# Reading a nanobody interface on a DUF1064 domain, one change at a time

The surface in question is a shallow patch where two helices' worth of polar and lysine side chains meet the end of a strand and the loop that follows it. It belongs to a DUF1064 domain-containing protein from Parasutterella, and the binder that covers it is a nanobody. Both the structures and the verdicts here are computed: a model judged whether each change strengthens, weakens or preserves binding, and nothing was measured in a lab.

The target, possibly one domain of a longer protein, has this sequence: MNKTETAFAAMLETRKRSGEIVDYWFEAVSFKIADNQCRYTPDFLVLLNDMSLVVFEVKGSFRIIADDAKVKCKVFSSKYPLQLYIVAPRPKKVGAGWECLSYTDEQPPINLN

The nanobody starts from this sequence: QVQLQESGGGLVQAGGSLRLSCAASERPIDDYNVGWFRQAPGREREFLAQISVIGSPTYYAESVKDRTTISRDNAKNTVYLEMNNLNADDTGIYFCAARDIFTPRGEDRFAYWGQGTQVTVSS

The two are predicted to dock like this:
């Protein structure tokens, strides 16, 4: 778990303790996305209070995402019914918290501030 | 940069349908959210529809959602707009536009625009 993932995990822990989410897991599940052992392991799996699951991919910046990482996230988003959110830290000038995007253009179901 | 070209415009009778194409070149269209817009003379550009990078969900302006369909065909590198039951208020220039989802929040949401295609609805 790198520094950015550790910071996101700390945020998820506070959300769990406040009751905003039920639980979360780091790198707990790997999904087949293509033949020849092409698999995608999201950084976090989160169980929401409505008992649905969402996944998060944590990046240091949206500006520096490898093309293969983008492809894996896009294929996952089109193949599996779980919502995937890509998050990166906000610039310190803007404030604390996380920027977020998804391939469905939906807002995340948790507070990222 | 992705380049966009609209086609399928022209003269349509009231009550008829339009089918517009937005053909992409230089880049795959499947890497972009794509929207359709229109502009009548003397009016501001109006959002009509948007299709996500992965094809679902789609979003529609409330005023047209009952008669409008946006779709994409990545094999043809093209996004389509179909609109039925046209009336005179549908006359205008129709544009497609593309947005990279990795664009920072608060900046221009659609950076790449086609030149537009004229649709004229006659009674």
């Amino acid at each position: 778990m790198n520094k950015t993932e550790t910071a996101f995990a700390a945020m998820l822990e506070t959300r769990k303790r406040s009751g905003e989410i039920v639980d979360y897991w780091f790198e707990a599940v790997s999904f087949k996305i293509a033949d020849n052992q092409c698999r995608y392991t999201p950084d976090f799996l989160v169980l929401l209070n409505d008992m649905s699951l969402v996944v998060f991919e944590v990046k240091g910046s949206f500006r520096i995402i490898a093309d293969d990482a983008k492809v894996k996230c896009k294929v996952f988003s089109s193949k599996y019914p779980l919502q995937l959110y890509i998050v990166a830290p906000r610039p310190k000038k803007v404030g604390a918290g996380w920027e977020c995007l998804s391939y469905t253009d939906e807002q995340p179901p948790i507070n990222l501030n | 940069q992705v380049q966009l070209q609209e086609s399928g415009g022209g003269l349509v009778q009231a009550g008829g349908s339009l089918r517009l194409s937005c053909a992409a070149s230089e880049r795959p269209i499947d890497d972009y959210n794509v929207g359709w817009f229109r502009q009548a003379p003397g009016r501001e550009r109006e959002f009509l529809a948007q299709i996500s990078v992965i094809g679902s969900p789609t979003y529609y302006a409330e005023s047209v959602k009952d008669r409008t369909t946006i779709s994409r065909d990545n094999a043809k590198n093209t996004v389509y707009l179909e609109m039925n039951n046209l009336n005179a208020d549908d006359t205008g220039i129709y544009f497609c536009a593309a947005r990279d989802i990795f664009t920072p929040r608060g900046e221009d949401r659609f950076a790449y625009w086609g030149q537009g295609t004229q649709v004229t609805v006659s009674s």

Residues are numbered sequentially along each chain, not by an antibody scheme. On the target, K70, K74, S77 and S78 lie in helices, E99 and L101 in strands, and S102 to Q107 in a loop. In the starting model, the binder's CDR1 reaches K74, its CDR2 covers K74, S77, S78, Y103 and T104, and its CDR3 meets L101, Y103 and D105. Each design below is compared with the template, the best design so far.

## CDR1 and CDR2 over K74 and Y103

The first design, D30F/D31E/S52G, ranks far lower than the template in silico. In the template, the backbone of binder D30 hydrogen-bonds to target K74, D31 forms a salt bridge with the same lysine, and S52 packs against T104. The model finds no trustworthy arrangement for the new residues. E31 keeps the negative charge, so charge alone doesn't explain the drop, and the three changes can't be separated. The template stays.

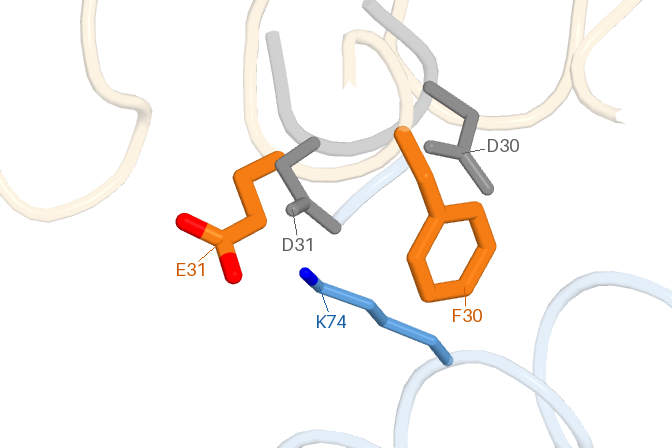
Close-up of D30F and D31E near target K74, with the old side chains in gray, the new ones in orange and the target's residues in blue. Here and below, any dashes link polar atoms that lie close in one sampled model; the text follows the consensus of the predictions, so the two can differ.

V53Y, in CDR2, is predicted to be strongly deleterious. V53 is a small hydrophobic residue resting on K74 and Y103 of the target. With tyrosine there, the predicted pose is no longer reliable. Tyrosine is much larger than valine, so crowding is a plausible reason. The template is unchanged.

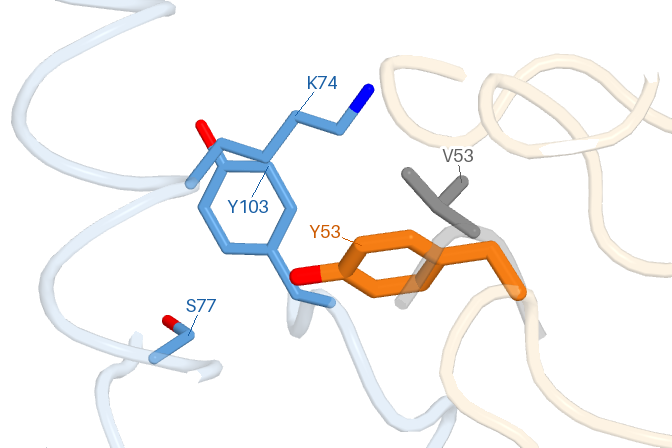
Close-up of V53Y with target residues K74, S77 and Y103.

The next design, I54Y, also underperforms by a wide margin in silico. I54 sits beside V53 and nestles against S77, S78 and Y103. The tyrosine variant gives no dependable contacts to compare. Here too, a bulky ring with a polar hydroxyl may suit the site less well than a compact aliphatic side chain. I54 stays in the template.

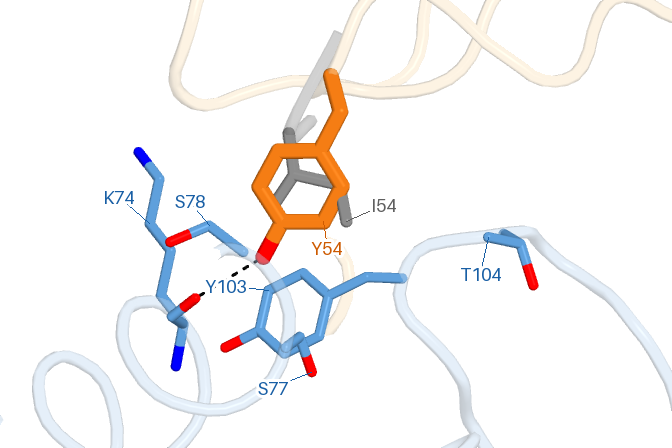
Close-up of I54Y with target residues K74, S77, S78, Y103 and T104.

D31K reverses a charge in CDR1, and it is predicted to diminish binding severely. D31 pairs with K74 through a salt bridge. A lysine there would bring a positive charge towards another positive charge, which probably explains the loss, though the model doesn't settle on a pose that shows it. D31 remains.

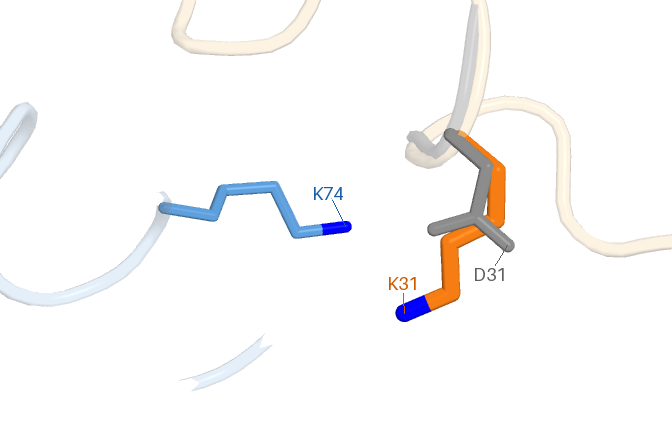
Close-up of D31K near target K74, with the variant laid onto the earlier design's pose.

D30S/V53G/I54L ranks far below the template. It alters the residue whose backbone bonds to K74 and both hydrophobic residues at the tip of CDR2. V53G removes a side chain that touches K74 and Y103, which may contribute, while I54L keeps a similar size and character. With no reliable pose, the damage can't be assigned to any one change. All three original residues are kept.

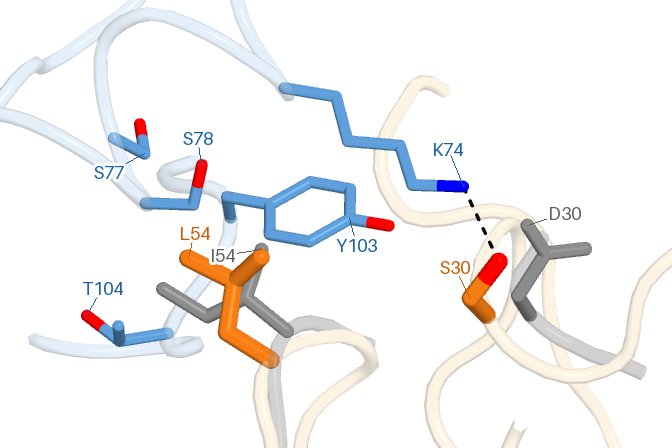
Close-up of I54L and D30S with target residues K74, S77, S78, Y103 and T104.

## Across the centre, from CDR3 to CDR1 and back

D30S/I101P/E107S moves the focus to CDR3, and it ranks lower than the template. I101 packs on L101 and Y103 of the target, whereas E107 has no steady contact to lose. Proline restricts the backbone, so I101P could disturb the loop, but D30S came with it and the new contacts are uncertain. The template carries on as before.

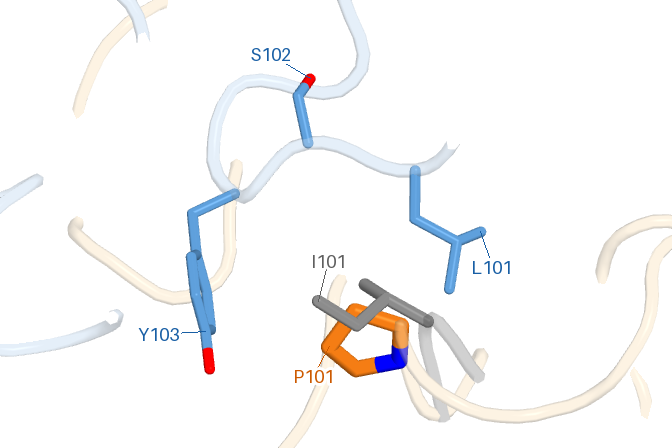
Close-up of I101P with target residues L101, S102 and Y103.

N33H, a single change in CDR1, outperforms the template in silico and becomes the new one. N33 only grazes D105 of the target, while H33 packs on both Y103 and D105. Histidine's aromatic ring is larger than asparagine's side chain and probably makes better use of this spot. R105 of the binder also gains packing on E99, while V53 loses its contact with K74 and I101 loses its contact with L101. Both still touch Y103.

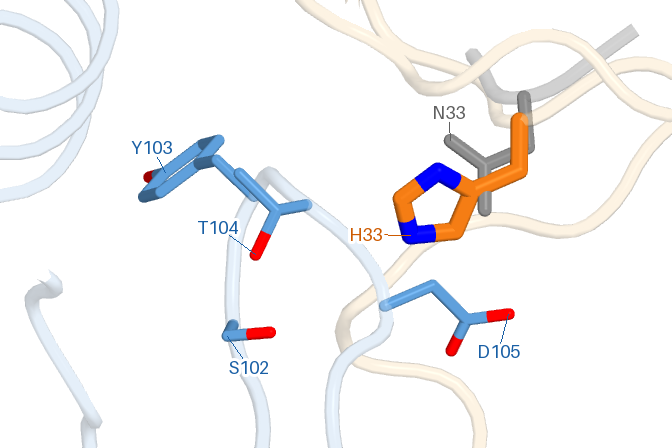
Close-up of N33H with target residues S102, Y103, T104 and D105.

Q50H/V53L/P104L, built on that template, is predicted to be deleterious. Several contacts actually look good: H50 keeps the hydrogen bond to D105 and packs on it, L53 touches K74 as well as Y103, and L104 reaches F62. However, Y59 loses its hydrogen bond to the backbone of T104, R105 loses E99, and R109 loses a salt bridge with D105. The lost polar contacts may outweigh the added packing. None of the three changes is kept.

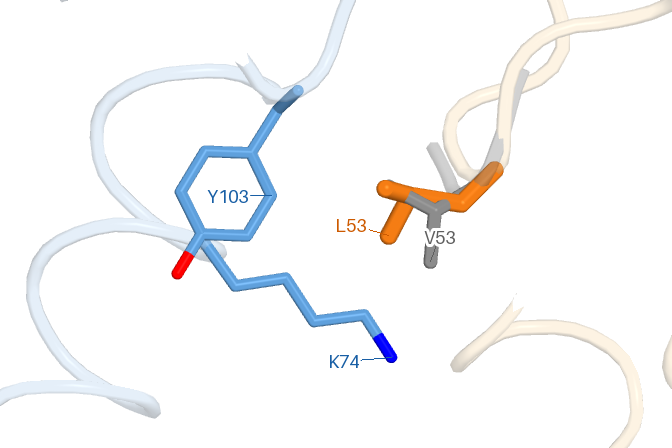
Close-up of V53L with target residues K74 and Y103.

S52F/R99L/F102M ranks far lower. S52 packs on T104, R99 forms a salt bridge with D105, and F102 covers I65, K70, I86 and L101. Replacing R99 with leucine removes the positive charge that pairs with D105, a likely part of the problem. The other two changes could matter as well, and no confident contacts emerge to sort them out. The template holds.

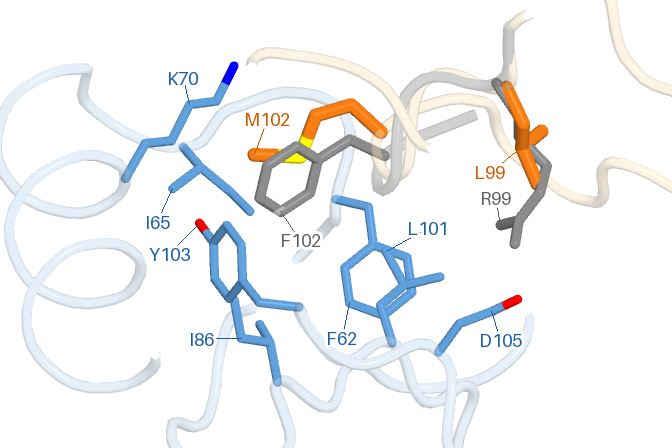
Close-up of F102M and R99L with target residues F62, I65, K70, I86, L101, Y103 and D105, the variant laid onto the earlier design's pose.

D31N/H33R/V53G is another design with a large predicted loss. D31N gives up the charge that pairs with K74, H33R replaces the ring resting on Y103 and D105, and V53G strips away the side chain that touches Y103. Losing the negative charge opposite K74 is a reasonable suspect, but the model offers no clear pose and the effects are entangled. H33 and its neighbours stay.

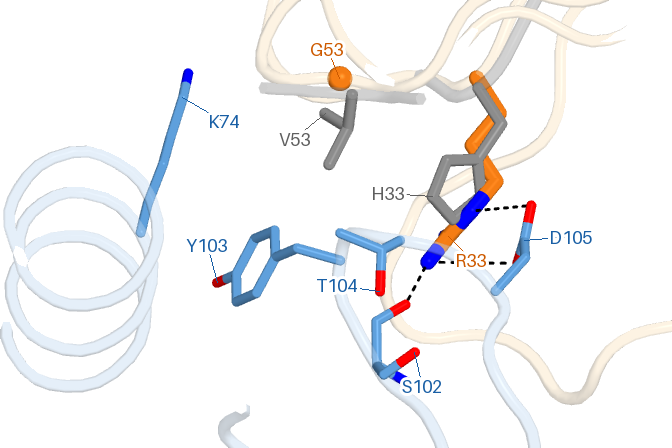
Close-up of H33R and V53G with target residues K74, S102, Y103, T104 and D105.

## The outer edge of CDR2 and the tip of CDR3

S56Y is predicted to be neutral, ranking about level with the template. S56 hardly meets T104, whereas the side chain of Y56 hydrogen-bonds to the backbone of S77. S52 also gains a hydrogen bond to the backbone of T104. Two extra hydrogen bonds might suggest an improvement, so the contacts don't explain the flat result. The template keeps S56 for now.

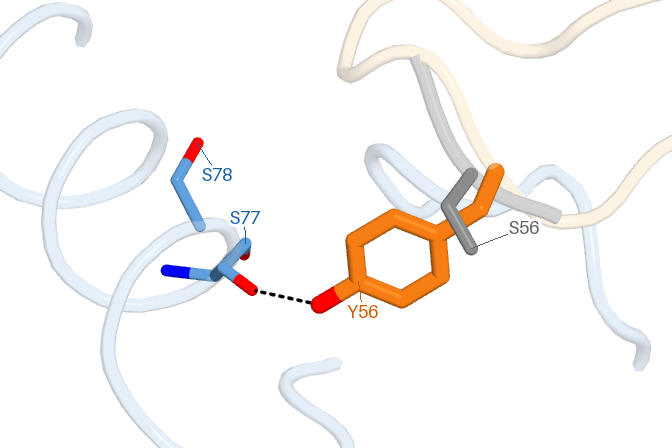
Close-up of S56Y with target residues S77 and S78.

H33N/V53G/R109E underperforms heavily in silico. It undoes the histidine that packs on Y103 and D105, removes the valine side chain over Y103, and turns R109, which has a salt bridge with D105, into an acid. Placing a negative charge near D105 would be expected to repel it. Still, the three changes came together and leave no dependable pose. None is carried forward.

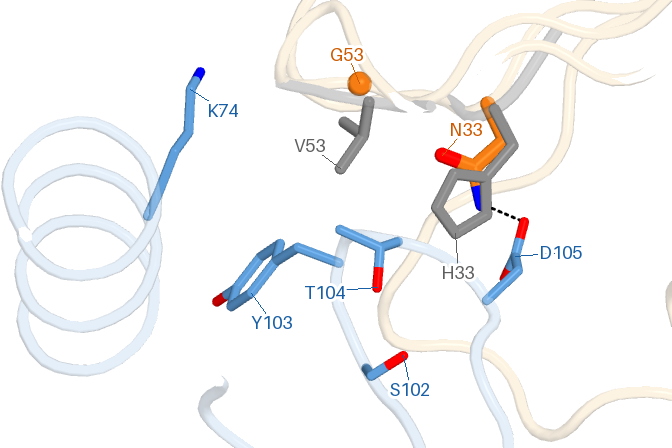
Close-up of H33N and V53G with target residues K74, S102, Y103, T104 and D105.

S56Y/P57A/F102Y is predicted to boost binding, and it replaces the template. Y56 bonds to the backbone of S77 and packs on T104, while A57 keeps the T104 contact that P57 had. Y102 still covers I65, K70 and L101, gives up I86, and adds both packing and a hydrogen bond to Y103. Tyrosine keeps the aromatic ring of phenylalanine and adds a polar group, which may help here. V53 and I54 gain backbone-to-backbone hydrogen bonds with Y103, and S52 gains one from its side chain to the backbone of T104. The backbone bond from D30 to K74 and the R109 salt bridge with D105 are lost. The gain belongs to the set, not to any single member.

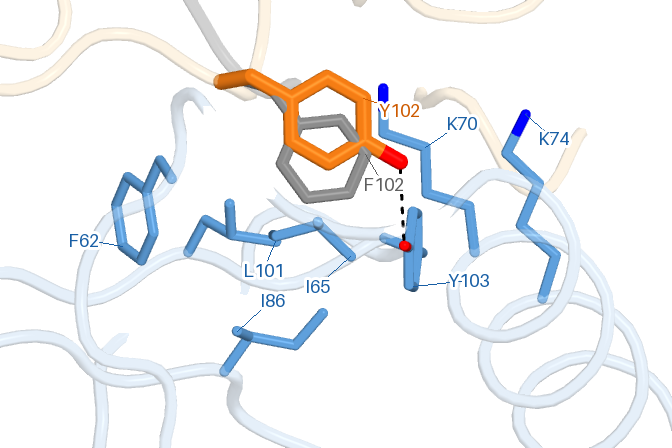
Close-up of F102Y with target residues F62, I65, K70, K74, I86, L101 and Y103.

Q50N/S52Y/T103Y falls far below the new template. Q50 hydrogen-bonds to D105, S52 both packs on T104 and bonds to its backbone, and T103 only brushes F62. Asparagine is shorter than glutamine and tyrosine far bulkier than serine, so either CDR2 change could upset the fit. The model gives no reliable contacts to decide between them. The template is retained.

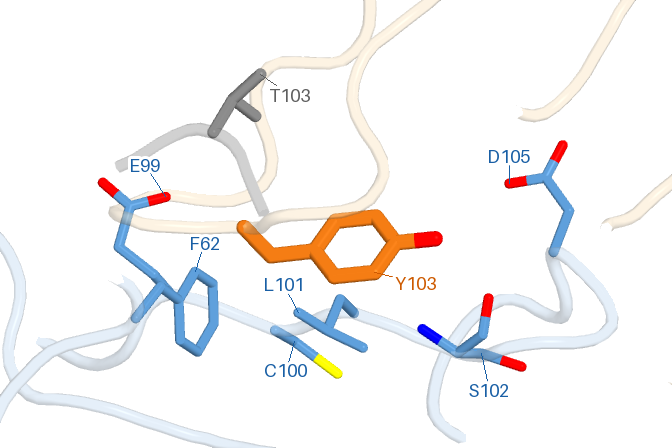
Close-up of T103Y with target residues F62, E99, C100, L101, S102 and D105, the variant laid onto the earlier design's pose.

## CDR3 against L101, and the residues around Y103

Y102E ranks lower than the template. Y102 lies across I65, K70, L101 and Y103 and hydrogen-bonds to Y103. E102 swaps all of this for a salt bridge with K70, and D30 gains a salt bridge with K74. Even with two new charge pairs the design loses ground, probably because glutamate can't replace the broad aromatic contact. Y102 stays.

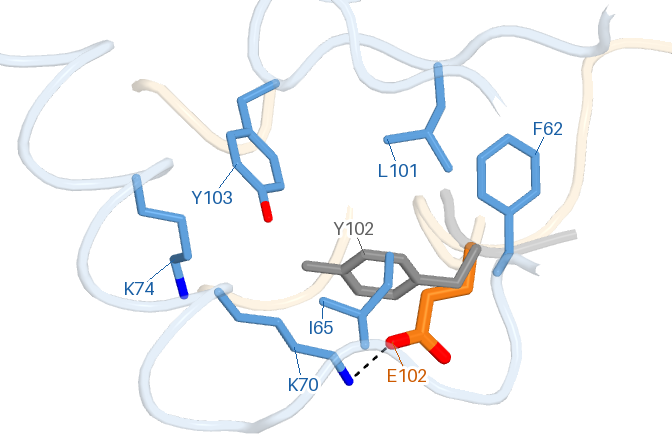
Close-up of Y102E with target residues F62, I65, K70, K74, L101 and Y103.

I101A, a trim to a neighbouring residue, outperforms the template and takes its place. I101 packs on Y103, while A101 only just meets L101. Y56 gains packing on S78, but H33 loses a hydrogen bond to the backbone of S102. On balance the contacts don't account for the improvement. At most, they suggest that bulk isn't needed at this position.

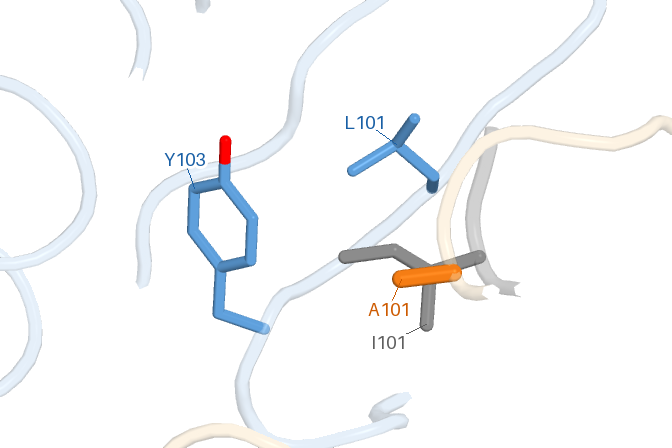
Close-up of I101A with target residues L101 and Y103.

H33N returns the CDR1 residue to asparagine in this improved setting, and it is predicted to be strongly deleterious. H33 packs on Y103 and D105; N33 hardly reaches D105. S52 shifts its hydrogen bond from the backbone of T104 to that of Y103, and Y56 loses its packing on T104. The loss of the aromatic ring is the likeliest reason, since this is the only change. H33 is kept.

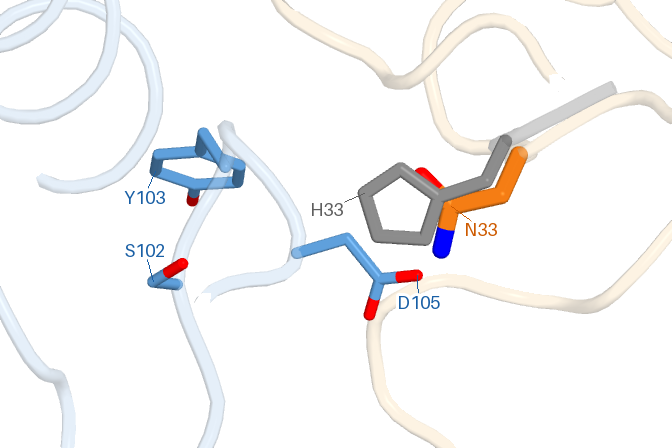
Close-up of H33N with target residues S102, Y103 and D105.

S52I/Y56G/R99V ranks far lower as well. S52 bonds to the backbone of T104, Y56 bonds to the backbone of S77 and packs on S78 and T104, and R99 pairs with D105. Their replacements cannot make these side-chain hydrogen bonds or the salt bridge, which fits the direction of the result. No trustworthy pose shows which loss matters most. The template is unchanged.

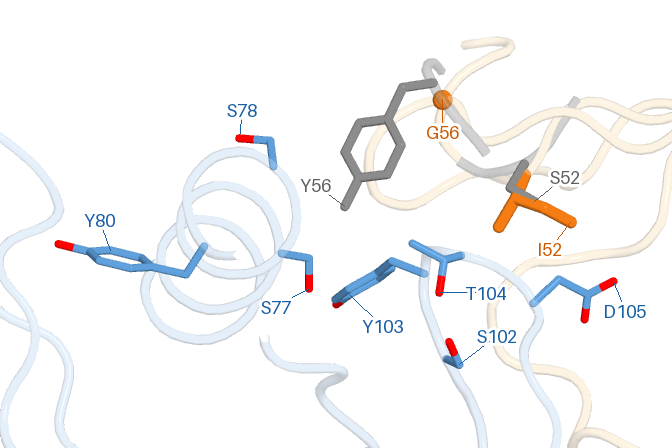
Close-up of S52I and Y56G with target residues S77, S78, Y80, S102, Y103, T104 and D105, the variant laid onto the earlier design's pose.

## The complete interface

The best design overall is therefore the one that I101A produced. It carries N33H, S56Y, P57A, I101A and F102Y, and is predicted to bind far better than the starting nanobody, with a confidently modelled interface.

Its sequence is: QVQLQESGGGLVQAGGSLRLSCAASERPIDDYHVGWFRQAPGREREFLAQISVIGYATYYAESVKDRTTISRDNAKNTVYLEMNNLNADDTGIYFCAARDAYTPRGEDRFAYWGQGTQVTVSS

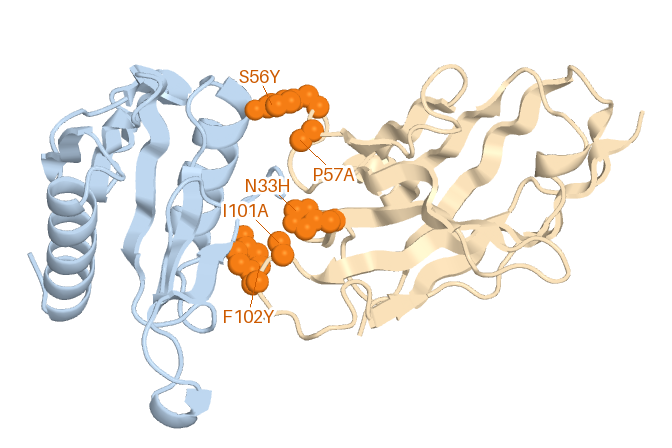
The whole final complex, with the target in pale blue, the binder in pale orange and the side chains that differ from the start as orange spheres.

## What this target wants from a binder

The predictions favor a binder centred on Y103, with charged and polar partners around it. The clearest evidence is at position 33, where histidine beats asparagine in both single-change comparisons; arginine appeared only in a losing combination. Position 31 wants a negative charge facing K74: lysine alone does badly, while glutamate and asparagine were tried only alongside other changes.

In CDR2, positions 53 and 54 favor compact aliphatic side chains against Y103 and the helix. Tyrosine fails at each by itself, and the evidence against glycine or leucine is mixed with other changes. S52 and Q50 are best left alone, since every design that altered either one lost, though never in isolation. Y56 is neutral alone and part of a winning set, so it is a reasonable choice rather than a proven one.

In CDR3, position 102 favors a large aromatic residue over I65, K70 and L101. Tyrosine is better supported than glutamate, but its advantage over phenylalanine was never isolated. Position 101 prefers small alanine to isoleucine, for reasons the contacts leave open. R99 should probably keep its positive charge opposite D105, as both designs that removed it fell sharply, each with other changes present. The broad advice is to match charges at K74 and D105, keep an aromatic residue at 33 and 102, and avoid adding bulk at 53 and 54.